Reading a two-helix binder against a cofactor-biosynthesis domain, one substitution at a time

The target is a dinitrogenase iron-molybdenum cofactor biosynthesis domain-containing protein from Sulfurospirillum; the sequence used here may be one domain of it. The binder is a minibinder of 63 residues. Every structure below, and the direction of every change in binding, is a computed prediction that no measurement has confirmed.

Target sequence: MIAVPVKTEKGDVIAPLFGKANYFSLIDAQGHIATRECSVQGGMNVVPWLQNLGVKTVLLNHVGEKPFHALLGAGIDIYYVGKERIMLKEALDQLHKGTLEKVTVMNYMKLLGDDGDHHDSGGCGCGH

Starting design: GLSREEIRRIAEKMERSGREALEEYPRQNNMSPEEAERYIEEYFRNHLRAVRRAMEAELRRSQ

The predicted pose of the binder on its target:
């Protein structure tokens, strides 16, 4: 199951901050999409919520360092959708085409460690 | 890219950061001590596997 943080219940635009997203779109193996309201806040709380739903993959714009480690510890793969605004269906298309970059410990700082990208939000549970 | 030494240094640093983050995880979820121990052990195992896999992949690219 793939989970993607989205801005609204329509599940159209990817939310920029993993730990602040009010909604997640869930995509099953057949490509069926269901959008759910996230009942928890803070990236460290979002990870067990996703794991409990059977999520194995997340597409995201940004995630703090502590929730990033929690995703890896949960056995959840992470794909980076870029810095720009992107629609859910475009991100899923890029995933299936293999054009999204997988986030690992080797590239996390290069992809998501930009100080101009709200450094103090880096997974301390403060919400970015 | 990265030298072999830089790759190892990044892997060691990220393993340490991951251990610190994952030790906080059970406290934030109000787990019992037994549940927390089980979650920590499994999460450490998965995280370590992810770190080692990424390190090995990066070392292969440097060959």
């Amino acid at each position: 199951m793939i989970a993607v943080p989205v801005k609204t219940e329509k599940g159209d635009v990817i939310a920029p901050l993993f730990g602040k997203a009010n909604y997640f779109s869930l995509i099953d193996a057949q490509g069926h999409i269901a959008t759910r309201e996230c009942s928890v806040q803070g990236g460290m709380n979002v990870v067990p919520w996703l794991q409990n739903l059977g999520v194995k993959t997340v597409l995201l714009n940004h995630v703090g360092e502590k929730p990033f480690h929690a995703l890896l510890g949960a056995g959840i793969d992470i794909y980076y959708v870029g810095k720009e605004r992107i629609m859910l269906k475009e991100a899923l298309d890029q995933l299936h085409k293999g054009t999204l970059e997988k986030v690992t410990v080797m590239n996390y700082m290069k992809l998501l460690g930009d100080d101009g990208d709200h450094h103090d939000s880096g997974g301390c549970g403060c919400g970015h | 890219g990265l030298s072999r030494e830089e790759i190892r240094r990044i892997a060691e640093k990220m393993e340490r950061s991951g251990r610190e983050a994952l030790e906080e995880y059970p406290r934030q979820n109000n787990m019992s001590p037994e549940e927390a121990e089980r979650y920590i052990e499994e999460y450490f195992r998965n995280h370590l596997r992810a770190v080692r896999r990424a390190m090995e992949a990066e070392l292969r690219r440097s060959q």

The starting design lays two helices against the target. On helix 1, the binder's Ile7 and Ile10 pack on target Met106, Met14 reaches Phe68, His69, Val105 and Tyr108, and Ser17 and Ala21 lie against His69. Further along, Leu22 packs on Ala70, Glu24 forms a salt bridge with Lys66, and Tyr25 covers Met44, Pro48 and Ala70. On helix 2, Tyr43 packs on Gln51, Gly73 and Ala74 and hydrogen-bonds to Gln51. Asn46 hydrogen-bonds to the backbone of Gly73, and His47 hydrogen-bonds to His69 while packing on it and Leu72. Ala50, Val51, Ala54, Met55 and Glu58 continue the helix over Leu72, Val105, Thr104 and Met106.

Each variant below starts from the working design, the best one so far. Try to answer each question before reading on.

What happens when helix 1 takes p.Ser17Gly and helix 2 takes p.Asn46Glu together? The pair is predicted to be strongly damaging, and the starting design remains the working design. Ser17 packs on target His69, while Asn46 packs on Gly73 and hydrogen-bonds to its backbone. The model finds no trustworthy placement for the variant, so there are no new contacts to read. Swapping a neutral side chain for a charged one beside Gly73 may contribute, but the two substitutions cannot be separated.

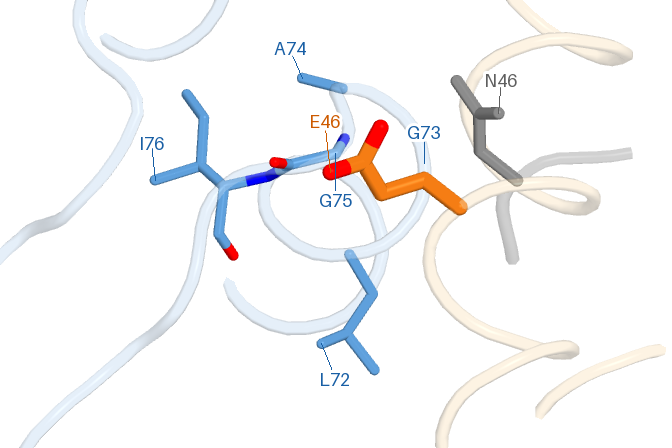
Close-up of p.Asn46Glu laid onto the earlier design's pose, with the old side chain gray, the new one orange, and target residues Leu72, Gly73, Ala74, Gly75 and Ile76 blue. Only one of the repeated predictions is pictured each time, with dashes for its possible hydrogen bonds; a bond that most other predictions lack is treated as absent in the text.

Can the binder accept a small polar residue on helix 1 and a large aromatic one on helix 2, through p.Leu22Ser and p.Ala54Phe? Predicted affinity falls sharply, and the working design is unchanged. Leu22 packs on target Ala70, and Ala54 fits against Thr104. Serine offers less nonpolar surface and phenylalanine needs far more room, so either could plausibly disturb the fit. Without a reliable pose, the blame stays shared.

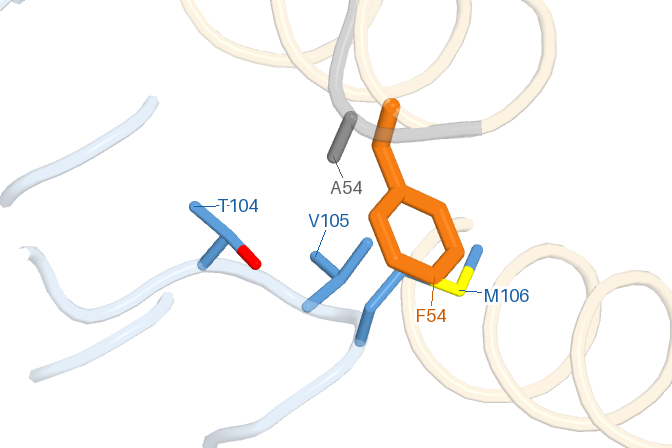
Close-up of p.Ala54Phe laid onto the earlier design's pose, with target residues Thr104, Val105 and Met106.

Does more nonpolar bulk on helix 1 help, using p.Ile7Phe with p.Ser17Leu? This variant is predicted to destabilize the complex severely, so it is set aside. Ile7 packs on target Met106 and Ser17 on His69, and neither replacement settles into a pose that can be trusted. Both new side chains are larger, and crowding is a reasonable suspicion at either position.

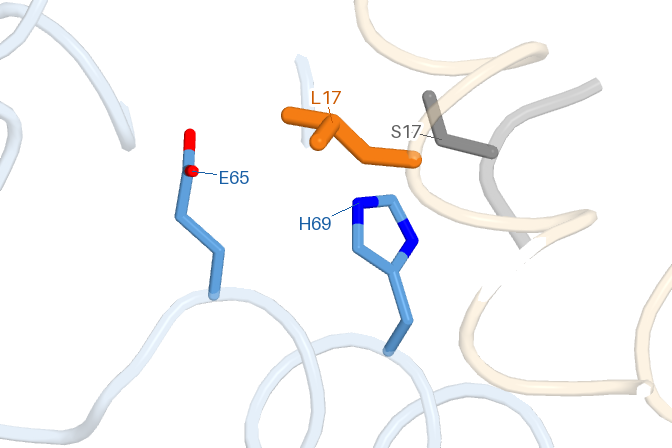
Close-up of p.Ser17Leu, with target residues Glu65 and His69.

How does helix 2 respond to two modest changes, p.Glu42Asp and p.Glu58Gln? The predicted effect is strongly negative, and the working design stays as it is. Glu42 only grazes target Gly73, whereas Glu58 packs on Met106. The first substitution shortens an acidic side chain and the second removes a charge at nearly constant size. The starting contacts do not explain so large a loss, and the variant has no dependable pose to add detail.

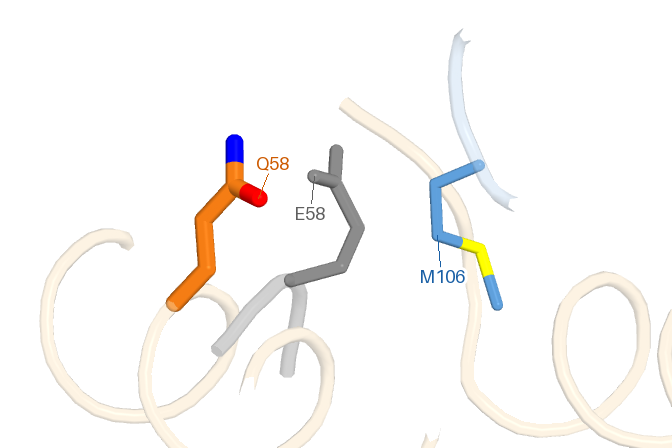
Close-up of p.Glu58Gln laid onto the earlier design's pose, with target residue Met106.

What if position 17 carries a tyrosine, p.Ser17Tyr, with nothing else altered? It is predicted to be very damaging, and the serine remains. This time a single substitution carries the whole effect. Ser17 sits close against target His69, and the much larger tyrosine leaves the model without a convincing arrangement. The likely reason is size: there may be too little room here for a bulky ring.

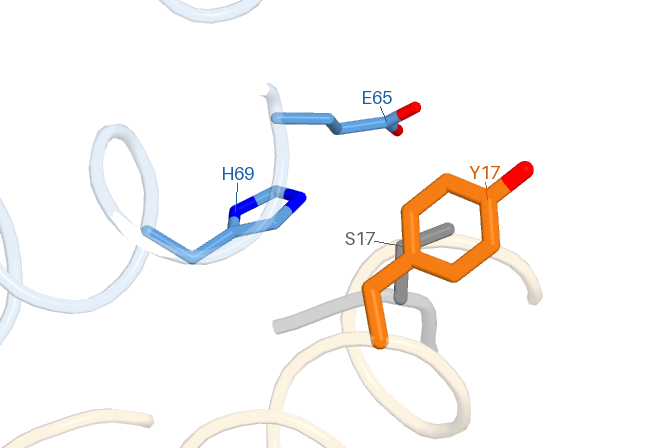
Close-up of p.Ser17Tyr laid onto the earlier design's pose, with target residues Glu65 and His69.

And if Glu58, near the end of helix 2, becomes a short nonpolar residue through p.Glu58Val alone? Predicted affinity drops steeply, and Glu58 is kept. Here the binder shifts on the target. Val58 has no steady contact, so the packing on Met106 is gone, as are Leu22's packing on Ala70 and Tyr43's hydrogen bond to Gln51. Ser17 gains hydrogen bonds to Glu65 and His69, and Asn29 packs on Pro48, but these do not appear to compensate. Valine's smaller size may be part of the reason.

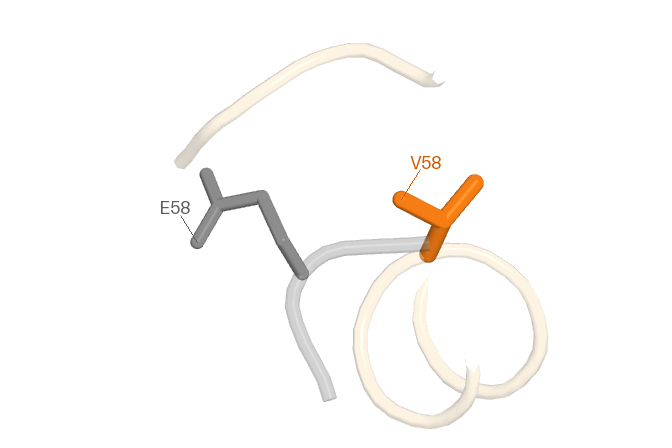
Close-up of p.Glu58Val with the old binder laid onto the new pose; no target residue is close enough to be drawn.

What does the interface make of p.Glu24Phe on helix 1 combined with p.Ala50Gly on helix 2? The combination is predicted to be highly damaging, and neither substitution is carried forward. Glu24 forms a salt bridge with target Lys66, and Ala50 packs on Leu72. Phenylalanine has no negative charge to pair with the lysine, which is a probable cost. Glycine also removes a methyl group from the Leu72 contact, so the share of each is unknown.

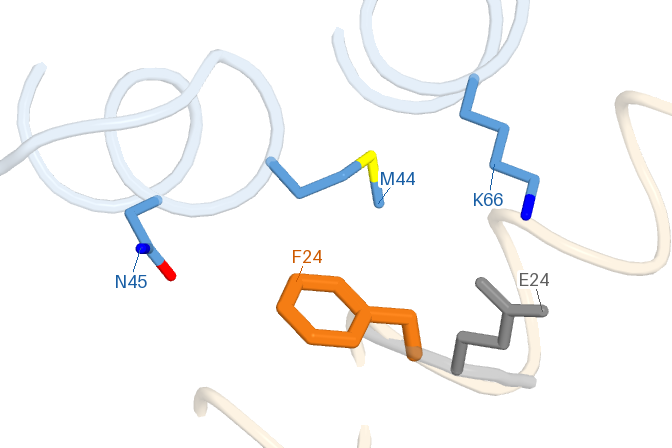
Close-up of p.Glu24Phe, with target residues Met44, Asn45 and Lys66.

Could p.Asn29Ile and p.Glu58Trp add useful nonpolar surface at the two ends of the interface? The predicted effect is heavily negative, and the working design holds. Asn29 has no steady contact to lose, while Glu58 packs on target Met106. Tryptophan brings a large ring and loses the acid's charge, but with no firm pose the contacts cannot say which substitution matters more.

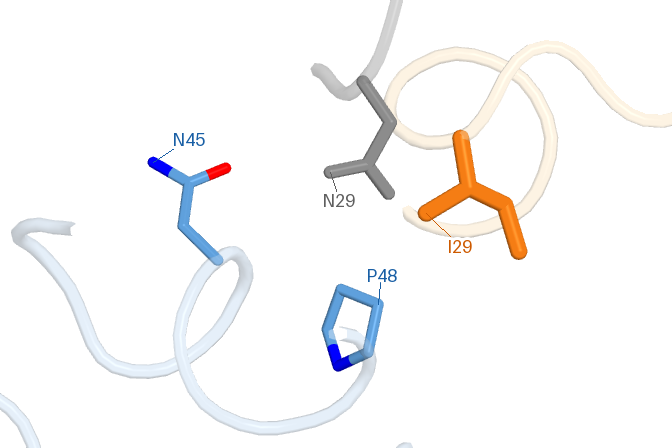
Close-up of p.Asn29Ile, with target residues Asn45 and Pro48.

What follows when two positions gain aromatic side chains, p.Leu22Phe on helix 1 and p.His47Tyr on helix 2? Together they are predicted to be helpful, and this variant becomes the working design. Phe22 keeps the packing on target Ala70 and adds His69. Tyr47 keeps the hydrogen bond to His69 and its packing on His69 and Leu72, and extends to Val105. Ser17 now hydrogen-bonds to Glu65 and His69, and Tyr25 to Asn45, although Met14, Ser17 and Ala21 no longer pack on His69. Broader aromatic contact is a fair explanation, with the credit shared by the pair.

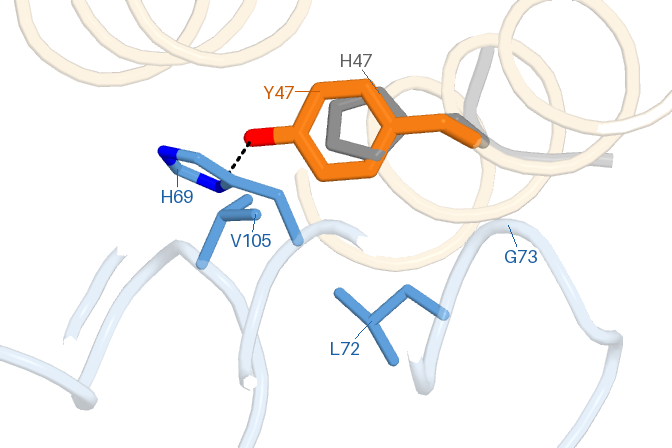
Close-up of p.His47Tyr, with target residues His69, Leu72, Gly73 and Val105.

Starting now from the design with Phe22 and Tyr47, is there room for p.Asn29Thr and p.Ala50Trp? Predicted affinity falls plainly, and the working design does not change. Asn29 grazes target Asn45, a contact that threonine loses. Trp50 still packs on Leu72 and even gains a hydrogen bond to its backbone, while Met14 picks up Met109 and Tyr43 loses Ala70. The contacts do not clearly account for the drop; the strain of fitting a much larger residue at position 50 is one possibility.

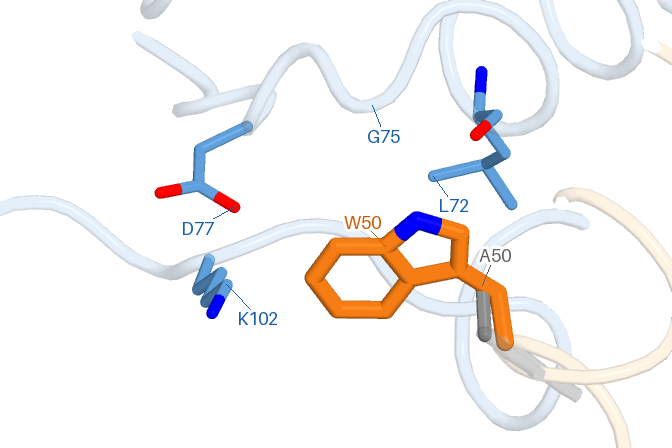
Close-up of p.Ala50Trp, with target residues Leu72, Gly75, Asp77 and Lys102.

Does it matter whether the loop before helix 1 carries leucine or methionine, as in p.Leu2Met? The substitution is predicted to be harmless, with no real change in either direction, and leucine stays. Both side chains only skim target Met106. They are nonpolar and similar in size, which fits the flat result.

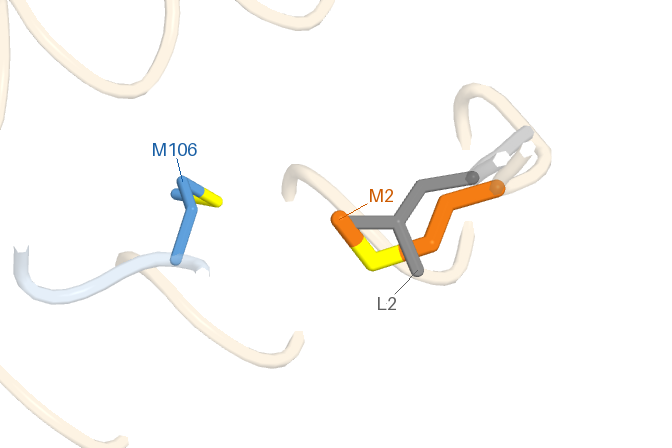
Close-up of p.Leu2Met, with target residue Met106.

How much do two residues near the start of helix 2 contribute, tested with p.Tyr39Val and p.Glu42Gln? The pair is predicted to be harmful, and the working design is retained. Tyr39 merely brushes target Met44, and valine does not reach it steadily. Glu42 now hydrogen-bonds to Gln51, whereas Gln42 only comes near Gly73. Tyr43 also stops packing on Ala70, and Ala50 on Leu72. Losing the acid's charge may weaken the link to Gln51, though the variant does not isolate that effect.

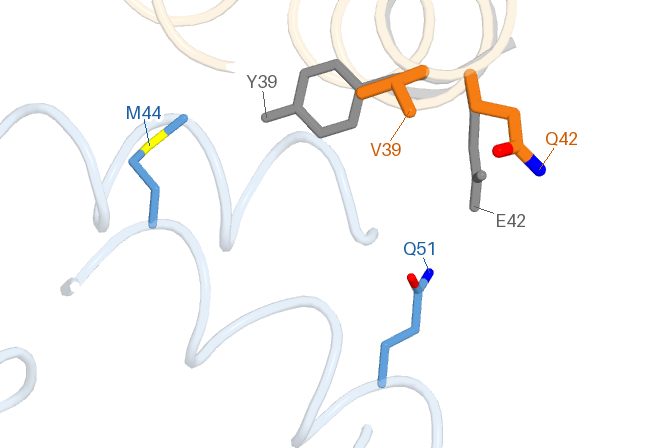
Close-up of p.Glu42Gln and p.Tyr39Val, with target residues Met44 and Gln51.

What becomes of the complex if the aromatic residue late in helix 1 is cut back by p.Tyr25Thr? This single substitution is predicted to be severely damaging, so Tyr25 remains. In the working design it packs on target Met44 and hydrogen-bonds to Asn45. Thr25 still touches Met44 but loses the bond. Contacts fade elsewhere too: Glu42 with Gln51, Tyr43 with Ala70, and Tyr47's hydrogen bond to His69. The threonine is probably too small to replace the tyrosine's broad ring.

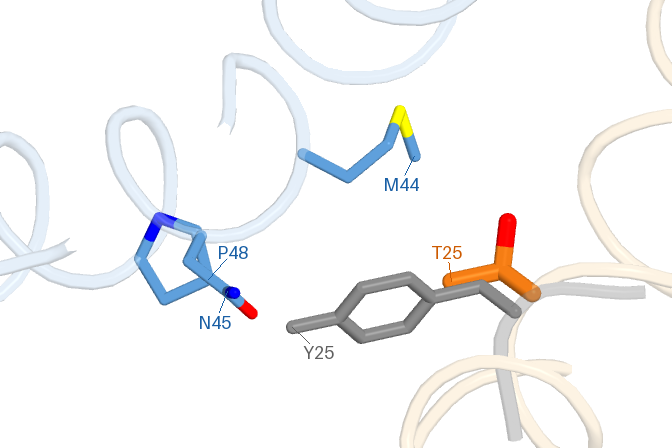
Close-up of p.Tyr25Thr, with target residues Met44, Asn45 and Pro48.

Position 17 again: what does p.Ser17Ala do when it removes the hydroxyl and adds almost no bulk? The predicted effect is positive, and the variant becomes the working design. Ser17's hydrogen bonds to target Glu65 and His69 disappear, yet Ala17 packs on His69, and Tyr43 gains packing on Gln51. A small nonpolar side chain apparently suits this spot better than the polar one, even at the price of two hydrogen bonds.

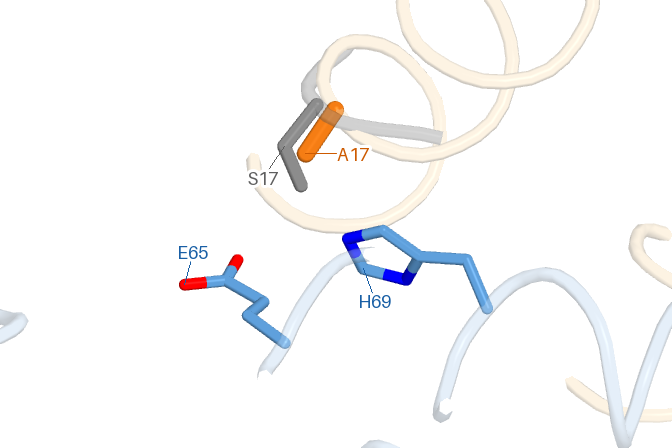
Close-up of p.Ser17Ala, with target residues Glu65 and His69.

With Ala17 now in place, does lengthening a polar side chain through p.Asn29Gln change anything? It is predicted to be tolerated, with affinity essentially level, and asparagine is kept. Both residues only graze target Asn45. The substitution preserves polarity and alters a contact that is slight to begin with, so a neutral result is unsurprising.

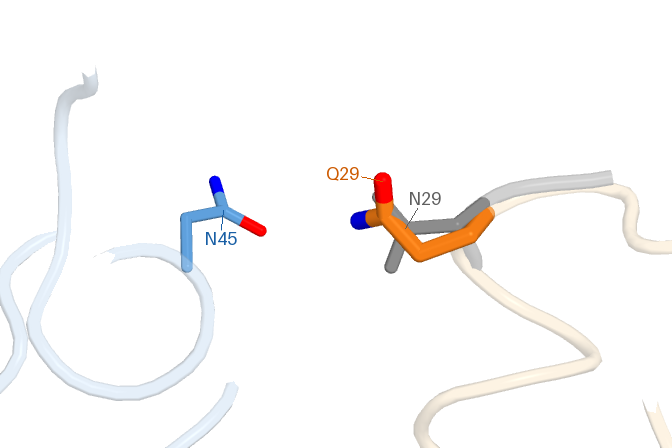
Close-up of p.Asn29Gln, with target residue Asn45.

Is the hydroxyl on Tyr47 important, as p.Tyr47Phe tests alongside p.Glu56Asp? The pair is predicted to destabilize the complex greatly, and the working design stands. Phe47 still packs on target His69 and Leu72, but the hydrogen bond to His69 and the contact with Val105 are lost, and Ala17 no longer packs on His69. Position 56 has no steady contact before or after. Loss of the polar hydroxyl is therefore a likely cause, though not an isolated one.

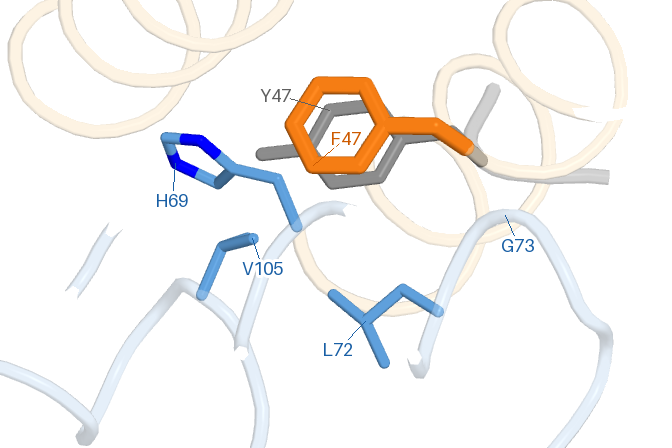
Close-up of p.Tyr47Phe, with target residues His69, Leu72, Gly73 and Val105.

Do two other tyrosines on helix 2 need their hydroxyls, as asked by p.Tyr39Phe and p.Tyr43Phe? The double substitution is predicted to be tolerated, with affinity about the same, so both tyrosines stay. Phe39 loses a faint touch on target Met44. Phe43 gives up the hydrogen bond to Gln51 but keeps all its packing on Gln51, Ala70, Gly73 and Ala74. That retained aromatic surface probably carries most of the value at position 43.

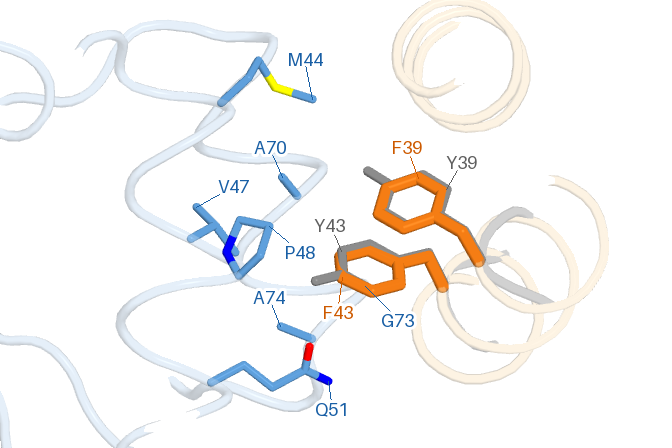
Close-up of p.Tyr43Phe and p.Tyr39Phe, with target residues Met44, Val47, Pro48, Gln51, Ala70, Gly73 and Ala74.

The overall best is the working design that carries p.Ser17Ala, p.Leu22Phe and p.His47Tyr. Its predicted affinity is far above that of the starting design.

Final design: GLSREEIRRIAEKMERAGREAFEEYPRQNNMSPEEAERYIEEYFRNYLRAVRRAMEAELRRSQ

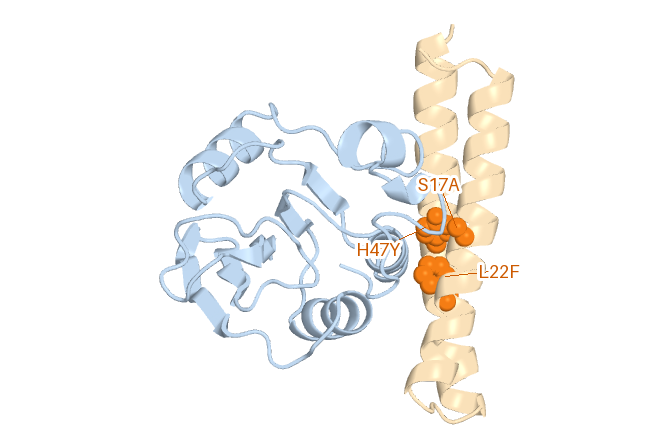
The whole final complex, with the target pale blue, the binder pale orange, and the side chains that differ from the start shown as orange spheres.

What, then, does this target want from a binder? The predictions favor close attention to its His69. Beside it, position 17 wants a small nonpolar side chain: alanine improves on serine, while tyrosine alone is strongly damaging and leucine fails in a pair. Aromatic residues at 22 and 47 help as a pair. Tyr47 should probably keep its hydroxyl, since the variant that removes it, along with a change at 56, does badly.

Around the target's Met44 and Asn45, position 25 calls for a tyrosine rather than a small residue. Position 43, over Gln51, Gly73 and Ala74, needs an aromatic ring, and its hydroxyl looks dispensable. Acidic residues seem best kept at 24, facing Lys66, and at 42, near Gln51, although neither has been tested alone.

Along the stretch from Leu72 to Met106, the predictions favor leaving a snug fit alone. Alanine is the safer choice at 50 and 54, where the larger or smaller replacements tried all come in losing pairs. Glu58 should stay: valine alone is very damaging, and glutamine and tryptophan fail in pairs, for reasons the contacts only partly show. Positions 2 and 29 allow conservative exchanges but offer little gain. Above all, avoid bulk beside His69, and do not count hydrogen bonds alone: the change to Ala17 loses two and is still predicted to help.